# Designing a nanobody against a DUF47 family protein

The target is a DUF47 family protein from Methanomicrobia.

Target sequence: MREEKKEKKVSEIFLKTVNSFYKESATIFKECDEILDNYKKGKDITDDLNAFKLRRPSIFALIDGIFHKEVDLEDKLDRAGIEEEKREKMREFKNRFAGLSDEIDLFVLAELGIGI

Starting nanobody, numbered sequentially along the chain: QVQLVESGGGLVQPGGSLRLSCAASGFTVSDYHMYWVRQAPGKGPEWLSHMRGGSGSTKYTDSVKGRFTISRDNAKNTLYLQMNSLKPDDTAVYYCVAVDRSYPYTAYWGQGTQVTVSS

Co-folded model of the target and the binder:
Amino acid sequence: MREEKKEKKVSEIFLKTVNSFYKESATIFKECDEILDNYKKGKDITDDLNAFKLRRPSIFALIDGIFHKEVDLEDKLDRAGIEEEKREKMREFKNRFAGLSDEIDLFVLAELGIGI
Amino acid sequence: QVQLVESGGGLVQPGGSLRLSCAASGFTVSDYHMYWVRQAPGKGPEWLSHMRGGSGSTKYTDSVKGRFTISRDNAKNTLYLQMNSLKPDDTAVYYCVAVDRSYPYTAYWGQGTQVTVSS
């Protein structure tokens, strides 16, 4: 009963986040394009990633999941019946921003107090 | 309940080798990003290597690249760090770390295993 209610709440948050990612995708891609460009120029992007996370904490967690929880994410998308159009947008994001994958991972470690 | 137990540390001469093990319980090691982290006396913890969940792809910090190799044995639910060409600067406590990437993030640490590289 408690576990079923908690699972239902998590599913609603996940669905809302996926829909927000899709609806706001043009803005999210533009912001991530700028971050990736700064990274390619050799700039420290820690502040850029922190500002993104503070503005969009749920979408940041989804993006982290796109890169670093691939199996779990695919399973959640299947169970929630997410439309192929939205899945294609997530794959487009993953491919376009693959260069940020390791930096996002290390950013999370730094937030946990681990020197990188 | 998540548990990580490191073993395989010890005293070794410069140029020597050690293999560290991290036995995991309460979760499946291949489902998570797994990390090796070390902490030298009086210093903060330092990331050395990771192995991604799923794909098993790896990355290393520059100071250990080519000398250390991360691997896993899914049947034993165990992560490994093969350490070759050890240097005195490698002296530290070595930790296996798993990060639960369900926001908010949680890191689970083992107790650590001491590696001492000395003549």
């Amino acid at each position: 009963m408690r576990e079923e209610k908690k699972e239902k709440k998590v599913s609603e948050i996940f669905l809302k986040t996926v829909n927000s990612f899709y609806k706001e995708s043009a803005t999210i891609f533009k912001e991530c394009d700028e971050i990736l460009d700064n990274y390619k120029k050799g700039k420290d992007i820690t502040d850029d990633l922190n500002a993104f996370k503070l503005r969009r904490p749920s979408i940041f967690a989804l993006i982290d999941g796109i890169f670093h929880k691939e199996v779990d994410l695919e399973d959640k998308l299947d169970r929630a019946g997410i439309e192929e159009e939205k899945r294609e947008k997530m794959r487009e994001f993953k491919n376009r921003f693959a260069g940020l994958s390791d930096e996002i991972d290390l950013f999370v470690l730094a937030e946990l107090g681990i020197g990188i | 309940q998540v548990q990580l137990v490191e073993s395989g540390g010890g005293l070794v001469q410069p140029g020597g080798s050690l293999r560290l093990s991290c036995a995991a319980s309460g979760f499946t090691v291949s489902d998570y990003h797994m990390y090796w982290v070390r902490q030298a006396p009086g210093k903060g913890p330092e990331w050395l290597s990771h192995m991604r969940g799923g794909s098993g792809s790896t990355k290393y910090t520059d100071s250990v690249k080519g000398r250390f190799t991360i691997s896993r044995d899914n049947a034993k639910n165990t992560l490994y760090l093969q350490m070759n060409s050890l240097k005195p600067d490698d002296t530290a406590v070595y930790y296996c770390v798993a990060v639960d990437r369900s926001y908010p993030y949680t890191a689970y640490w083992g107790q650590g295993t001491q590696v001492t590289v000395s003549s």

All structures and binding outcomes here are in silico predictions, not measurements.

## Round 1

Problem: What follows from mutating R to L at position 101, in the binder's CDR3?

Solution: Predicted affinity is lower. R101 forms salt bridges with target D64 and D105 and lies against H68, K69 and V108, whereas the mutant cannot be placed reliably. Leucine probably falls short because it offers the acidic pair no positive charge.

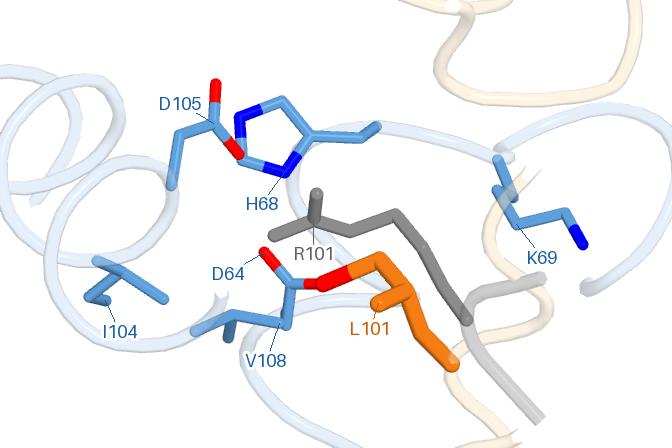
R to L at position 101 near target D64 and D105, with the old side chain gray, the new one orange and target residues blue. The close-ups each come from a single predicted structure, whose polar contacts are dashed; the text follows the consensus of the predictions, so the two can differ.

## Round 2

Problem: How does Y to L at position 105, also in CDR3, fare?

Solution: Predicted affinity is essentially unchanged, and the parent sequence stays. Leucine keeps tyrosine's contacts with target V108 and L112 but loses F60 and D64, while binder H50 and R101 lose some contact with target D105. The remaining nonpolar packing seems to suffice.

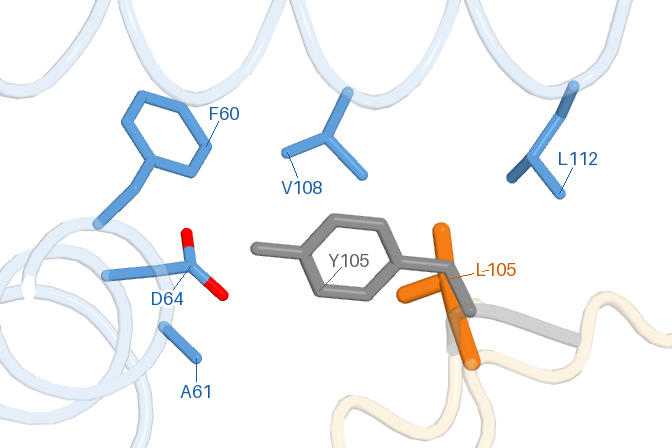
Y to L at position 105, with target F60, D64, V108 and L112.

## Round 3

Problem: CDR3 receives V to N at position 99. What happens?

Solution: The calculation strongly disfavors it. Valine rests against target L112, and with asparagine no dependable binding arrangement emerges. A polar amide is likely a poor partner for this hydrophobic surface.

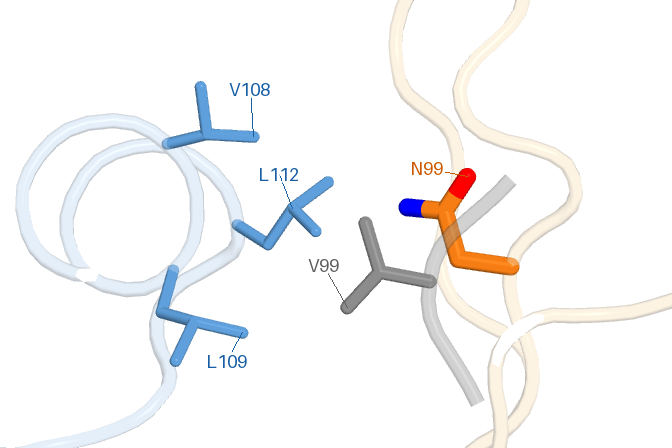
V to N at position 99, with target V108, L109 and L112.

## Round 4

Problem: What is the effect of S to I at position 102 in CDR3?

Solution: Predicted affinity is far lower. Serine hydrogen bonds to target K69, while the mutant's placement is uncertain. That contact alone may not explain so large a drop; a bulky, branched side chain could also disturb the loop.

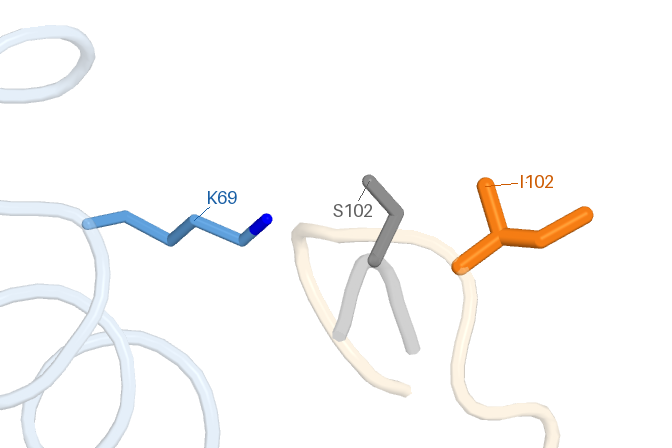
S to I at position 102, beside target K69.

## Round 5

Problem: How does V to I at position 99 compare with the parent sequence?

Solution: It outperforms in silico and becomes the parent sequence. Isoleucine keeps valine's contact with target L112 and also reaches L109, although binder R101 loses its packing against target D105. The extra carbon probably fills the hydrophobic patch more fully.

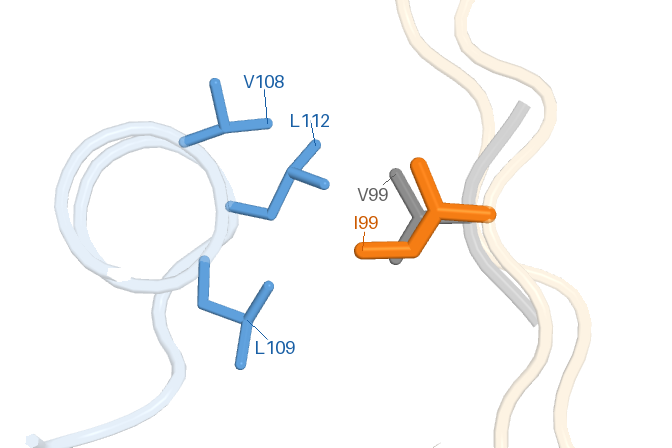
V to I at position 99, with target V108, L109 and L112.

## Round 6

Problem: What does Y to R at position 105 do to the binder?

Solution: It is expected to reduce affinity. In the parent sequence, tyrosine hydrogen bonds to target D64 and contacts V108 and L112; arginine retains only V108. Binder H50 and S102 also lose hydrogen bonds. A flexible, charged side chain apparently suits this partly nonpolar site poorly.

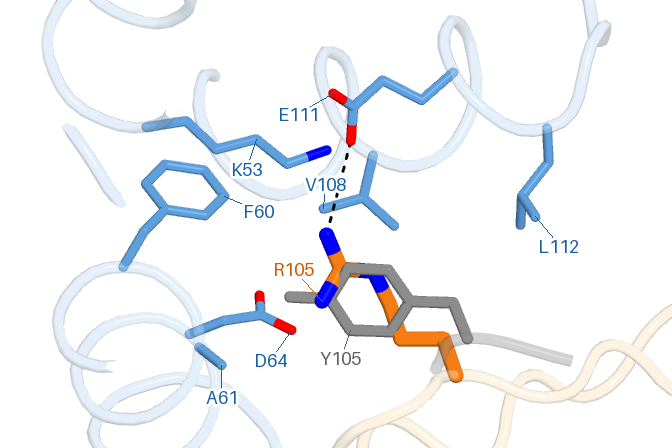
Y to R at position 105, with target D64, V108 and L112.

## Round 7

Problem: Y to F at position 35 in CDR1 comes with S to E at position 102. What is the result?

Solution: The pair underperforms badly in silico, yielding no trustworthy complex. Phenylalanine lacks the hydroxyl that Y35 offers target D105, and glutamate replaces the serine bonded to target K69. Either mutation, or both, could be responsible.

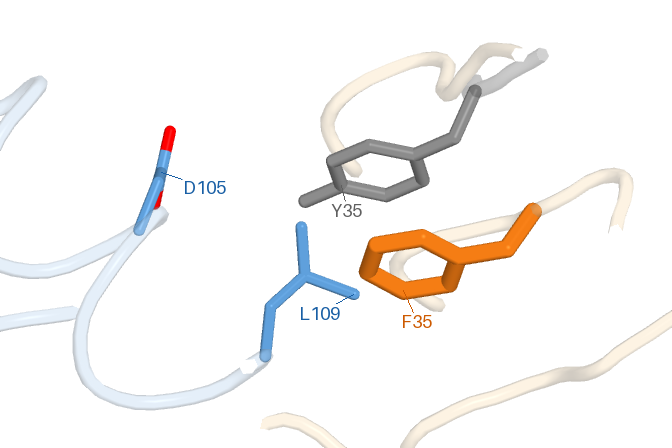
Y to F at position 35, with target D105 and L109.

## Round 8

Problem: What comes of Y to N at position 103 in CDR3?

Solution: Predicted affinity is higher, and N103 joins I99 in the parent sequence. Neither the outgoing tyrosine nor the asparagine touches the target consistently. Binder H33 gains a hydrogen bond to target H68, while binder R101 loses target V108 and binder S102 loses its bond to target K69. These shifts do not clearly explain the gain.

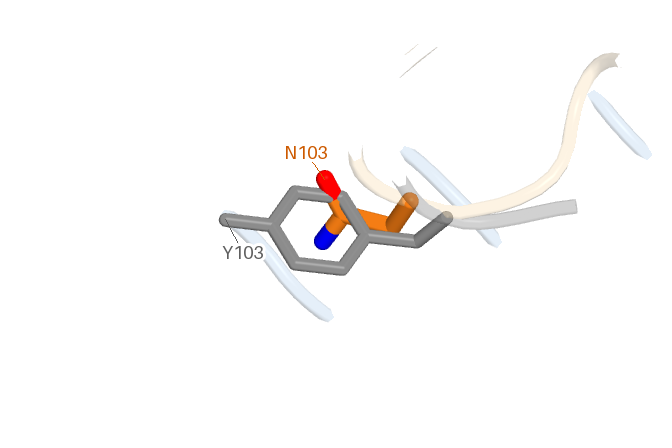
Y to N at position 103, with no target residue close enough to draw.

## Round 9

Problem: How does the binder respond to Y to K at position 35?

Solution: The mutation is expected to reduce affinity sharply. Y35 hydrogen bonds to target D105 and sits against L109, but the mutant has no reliable placement. Lysine could in principle pair with aspartate, yet it probably cannot replace a ring with a precisely positioned hydroxyl.

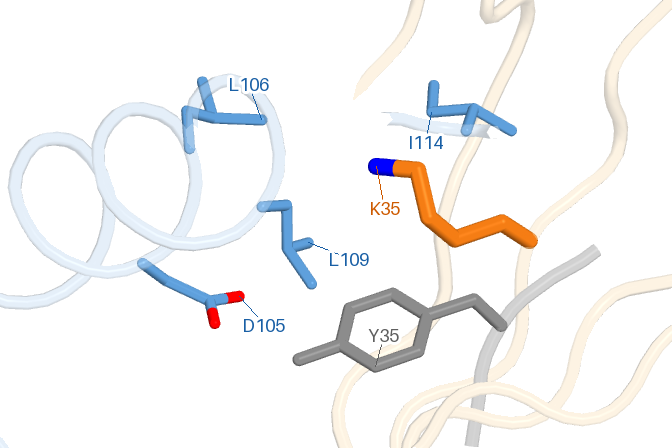
Y to K at position 35, with target D105, L106 and L109.

## Round 10

Problem: What happens when R to I at position 101 accompanies Y to F at position 105?

Solution: Predicted affinity is much lower, and the binding geometry becomes uncertain. Isoleucine cannot form R101's salt bridges to target D64 and D105, and phenylalanine lacks the hydroxyl for bonding to D64. Round 1 suggests that losing arginine contributes, but the two effects are not separated here.

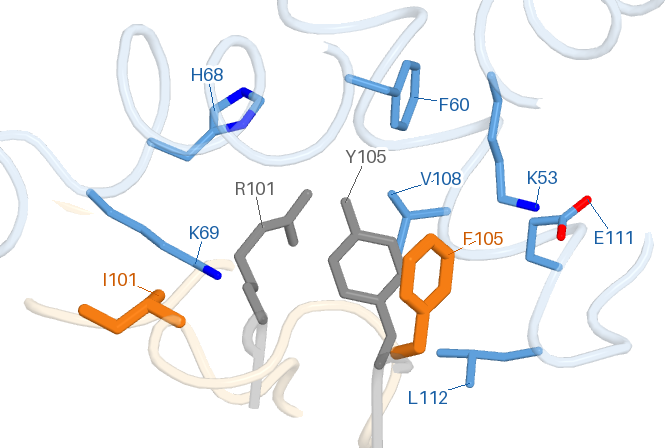
R to I at position 101 and Y to F at position 105, with target H68, K69, V108 and L112.

## Round 11

Problem: How does I to K at position 99 fare?

Solution: It is heavily disfavored by the calculation, which finds no convincing fit. Isoleucine nestles against target L109 and L112, and burying a charge among those leucines is probably costly.

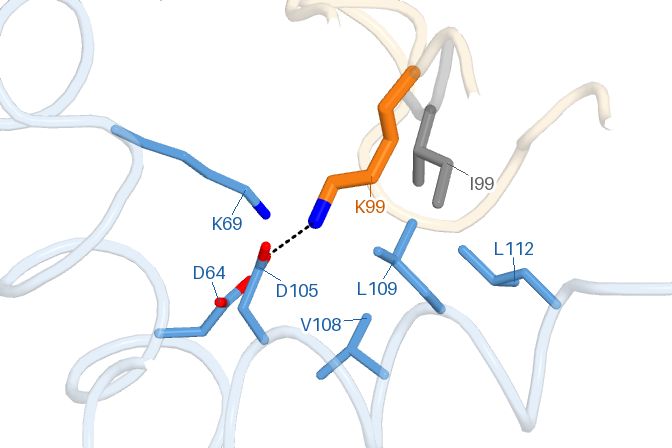
I to K at position 99, with target D105, V108, L109 and L112.

## Round 12

Problem: Y to W at position 35 is paired with H to K at position 50 in CDR2. What follows?

Solution: The mutant underperforms by a wide margin in silico and cannot be positioned with confidence. Both original residues hydrogen bond to target D105. Tryptophan's bulk or lysine's different reach might disrupt that arrangement, but neither is tested alone.

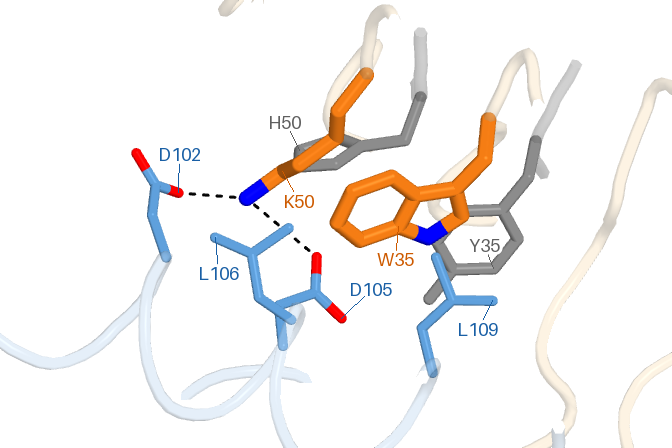
Y to W at position 35 and H to K at position 50, with target D102, D105 and L109.

## Round 13

Problem: What about Y to F at position 35 with H to Y at position 50?

Solution: Predicted affinity is far lower, with no credible complex to inspect. Two hydrogen bond partners of target D105 are again replaced. The missing Y35 hydroxyl, shared with round 7, is a plausible cause, though crowding at binder position 50 could also matter.

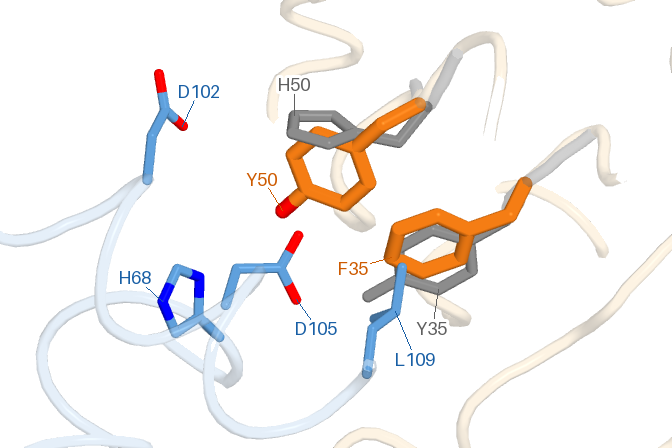
Y to F at position 35 and H to Y at position 50, laid onto the earlier design's pose beside target H68, D102, D105 and L109.

## Round 14

Problem: H to T at position 50 is combined with I to L at position 99. What is the result?

Solution: The calculation favors the pair, and both enter the parent sequence. Threonine only grazes target D105, where histidine made a hydrogen bond. Leucine brushes target V108, L109 and L112, replacing isoleucine's firmer packing, and binder Y105 loses target L112. These lighter contacts do not explain the improvement, and neither mutation can be credited alone.

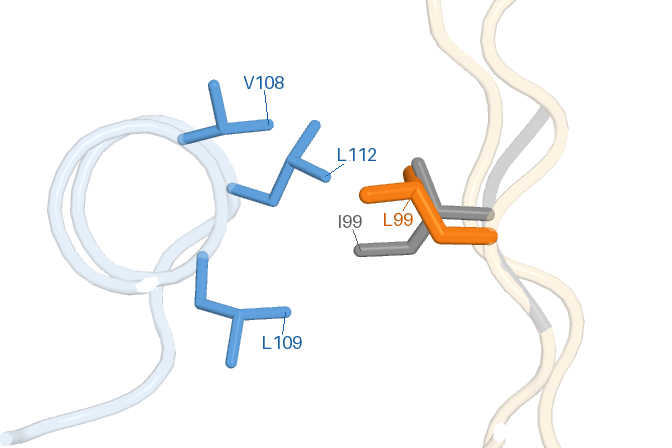
I to L at position 99, with target V108, L109 and L112.

## Round 15

Problem: What do R to K at position 52 in CDR2 and L to I at position 99 do together?

Solution: Predicted affinity is about level, so the parent sequence stands. Lysine keeps arginine's salt bridge to target D102 but drops its hydrogen bonds to F67, H68 and S101. Binder R101 also loses a backbone hydrogen bond to target K69. Isoleucine restores packing against target L109 and L112, and binder Y105 regains L112, so gains and losses may cancel.

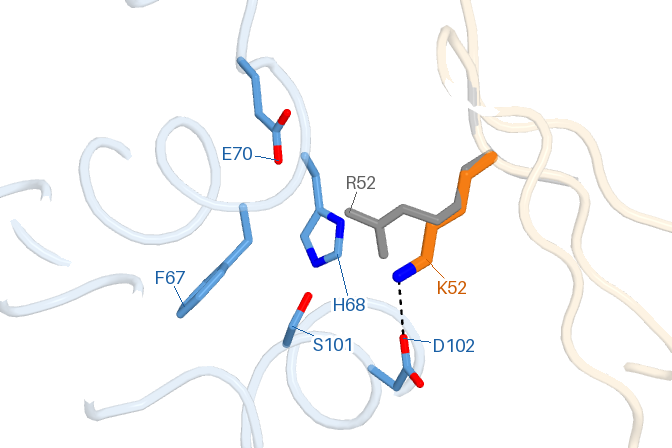
R to K at position 52, with target F67, H68, S101 and D102.

## Round 16

Problem: What is the effect of H to S at position 33 in CDR1?

Solution: It is expected to reduce affinity. Histidine leans against target H68 and hydrogen bonds to it, whereas serine makes no lasting contact, presumably because it is too short.

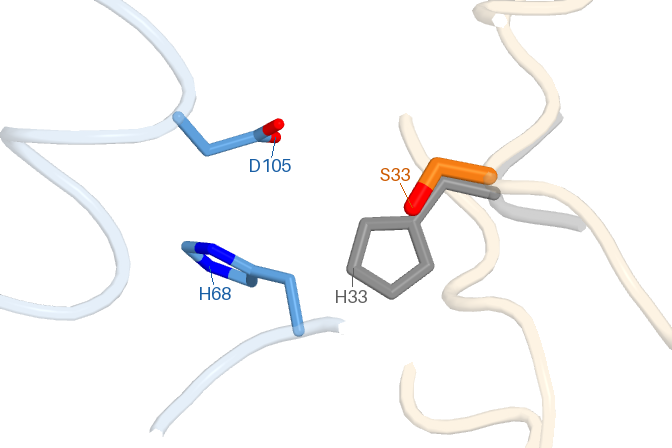
H to S at position 33, with target H68 and D105.

## Round 17

Problem: How does R to L at position 52 compare with the parent sequence?

Solution: It underperforms in silico. Arginine forms a salt bridge with target D102 and hydrogen bonds to H68, S101 and the backbone of F67. Leucine holds none of these contacts, suggesting that this site calls for a long, positively charged donor.

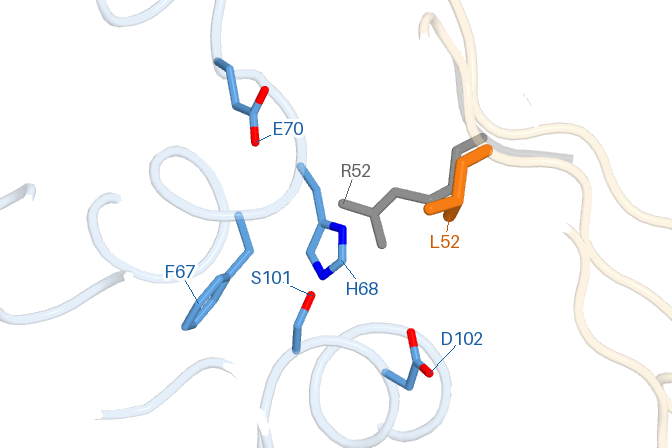
R to L at position 52, with target F67, H68, S101 and D102.

## The resulting design

The best design comes from round 14, and its predicted affinity is far higher than the starting nanobody's, with a confidently modelled interface. It carries H to T at position 50, V to L at position 99 and Y to N at position 103.

Final sequence: QVQLVESGGGLVQPGGSLRLSCAASGFTVSDYHMYWVRQAPGKGPEWLSTMRGGSGSTKYTDSVKGRFTISRDNAKNTLYLQMNSLKPDDTAVYYCVALDRSNPYTAYWGQGTQVTVSS

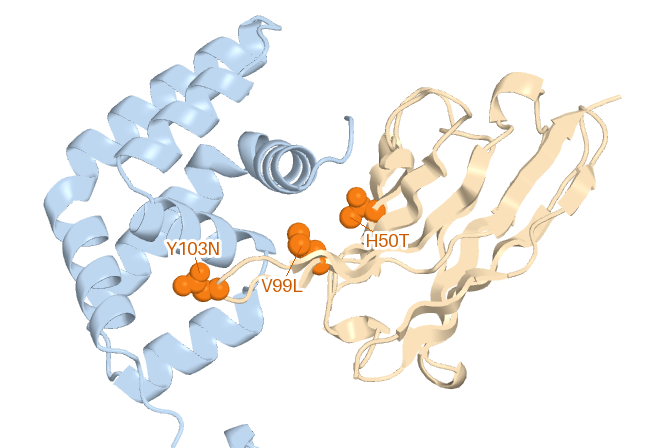
The final complex, with the target pale blue, the binder pale orange and side chains that differ from the start as orange spheres.

## What this target wants from a binder

The predictions favor positive charges and hydrogen bond donors facing the target's acidic residues. Binder R101 bridges target D64 and D105, binder R52 engages target D102 and nearby polar groups, and binder Y35 bonds to target D105. Histidine at binder position 33 reaches target H68.

Against target V108, L109 and L112, they favor nonpolar packing: isoleucine or leucine at binder position 99, and tyrosine at 105, where leucine is also tolerated. The framework, never mutated here, contributes contacts too. Binder V37 and W109 meet target I114, binder W47 covers target L106, L109 and I116, and binder P45 and W47 make backbone hydrogen bonds with target G115. Binder T50 and N103 belong to the best design despite making little or no contact.

In the binder, the calculations argue against polar or charged residues at 99, aliphatic replacements for R52 or R101, arginine at 105, isoleucine at 102 and serine at 33. Every variant lacking Y35 has much lower predicted affinity, although only lysine is tested there alone.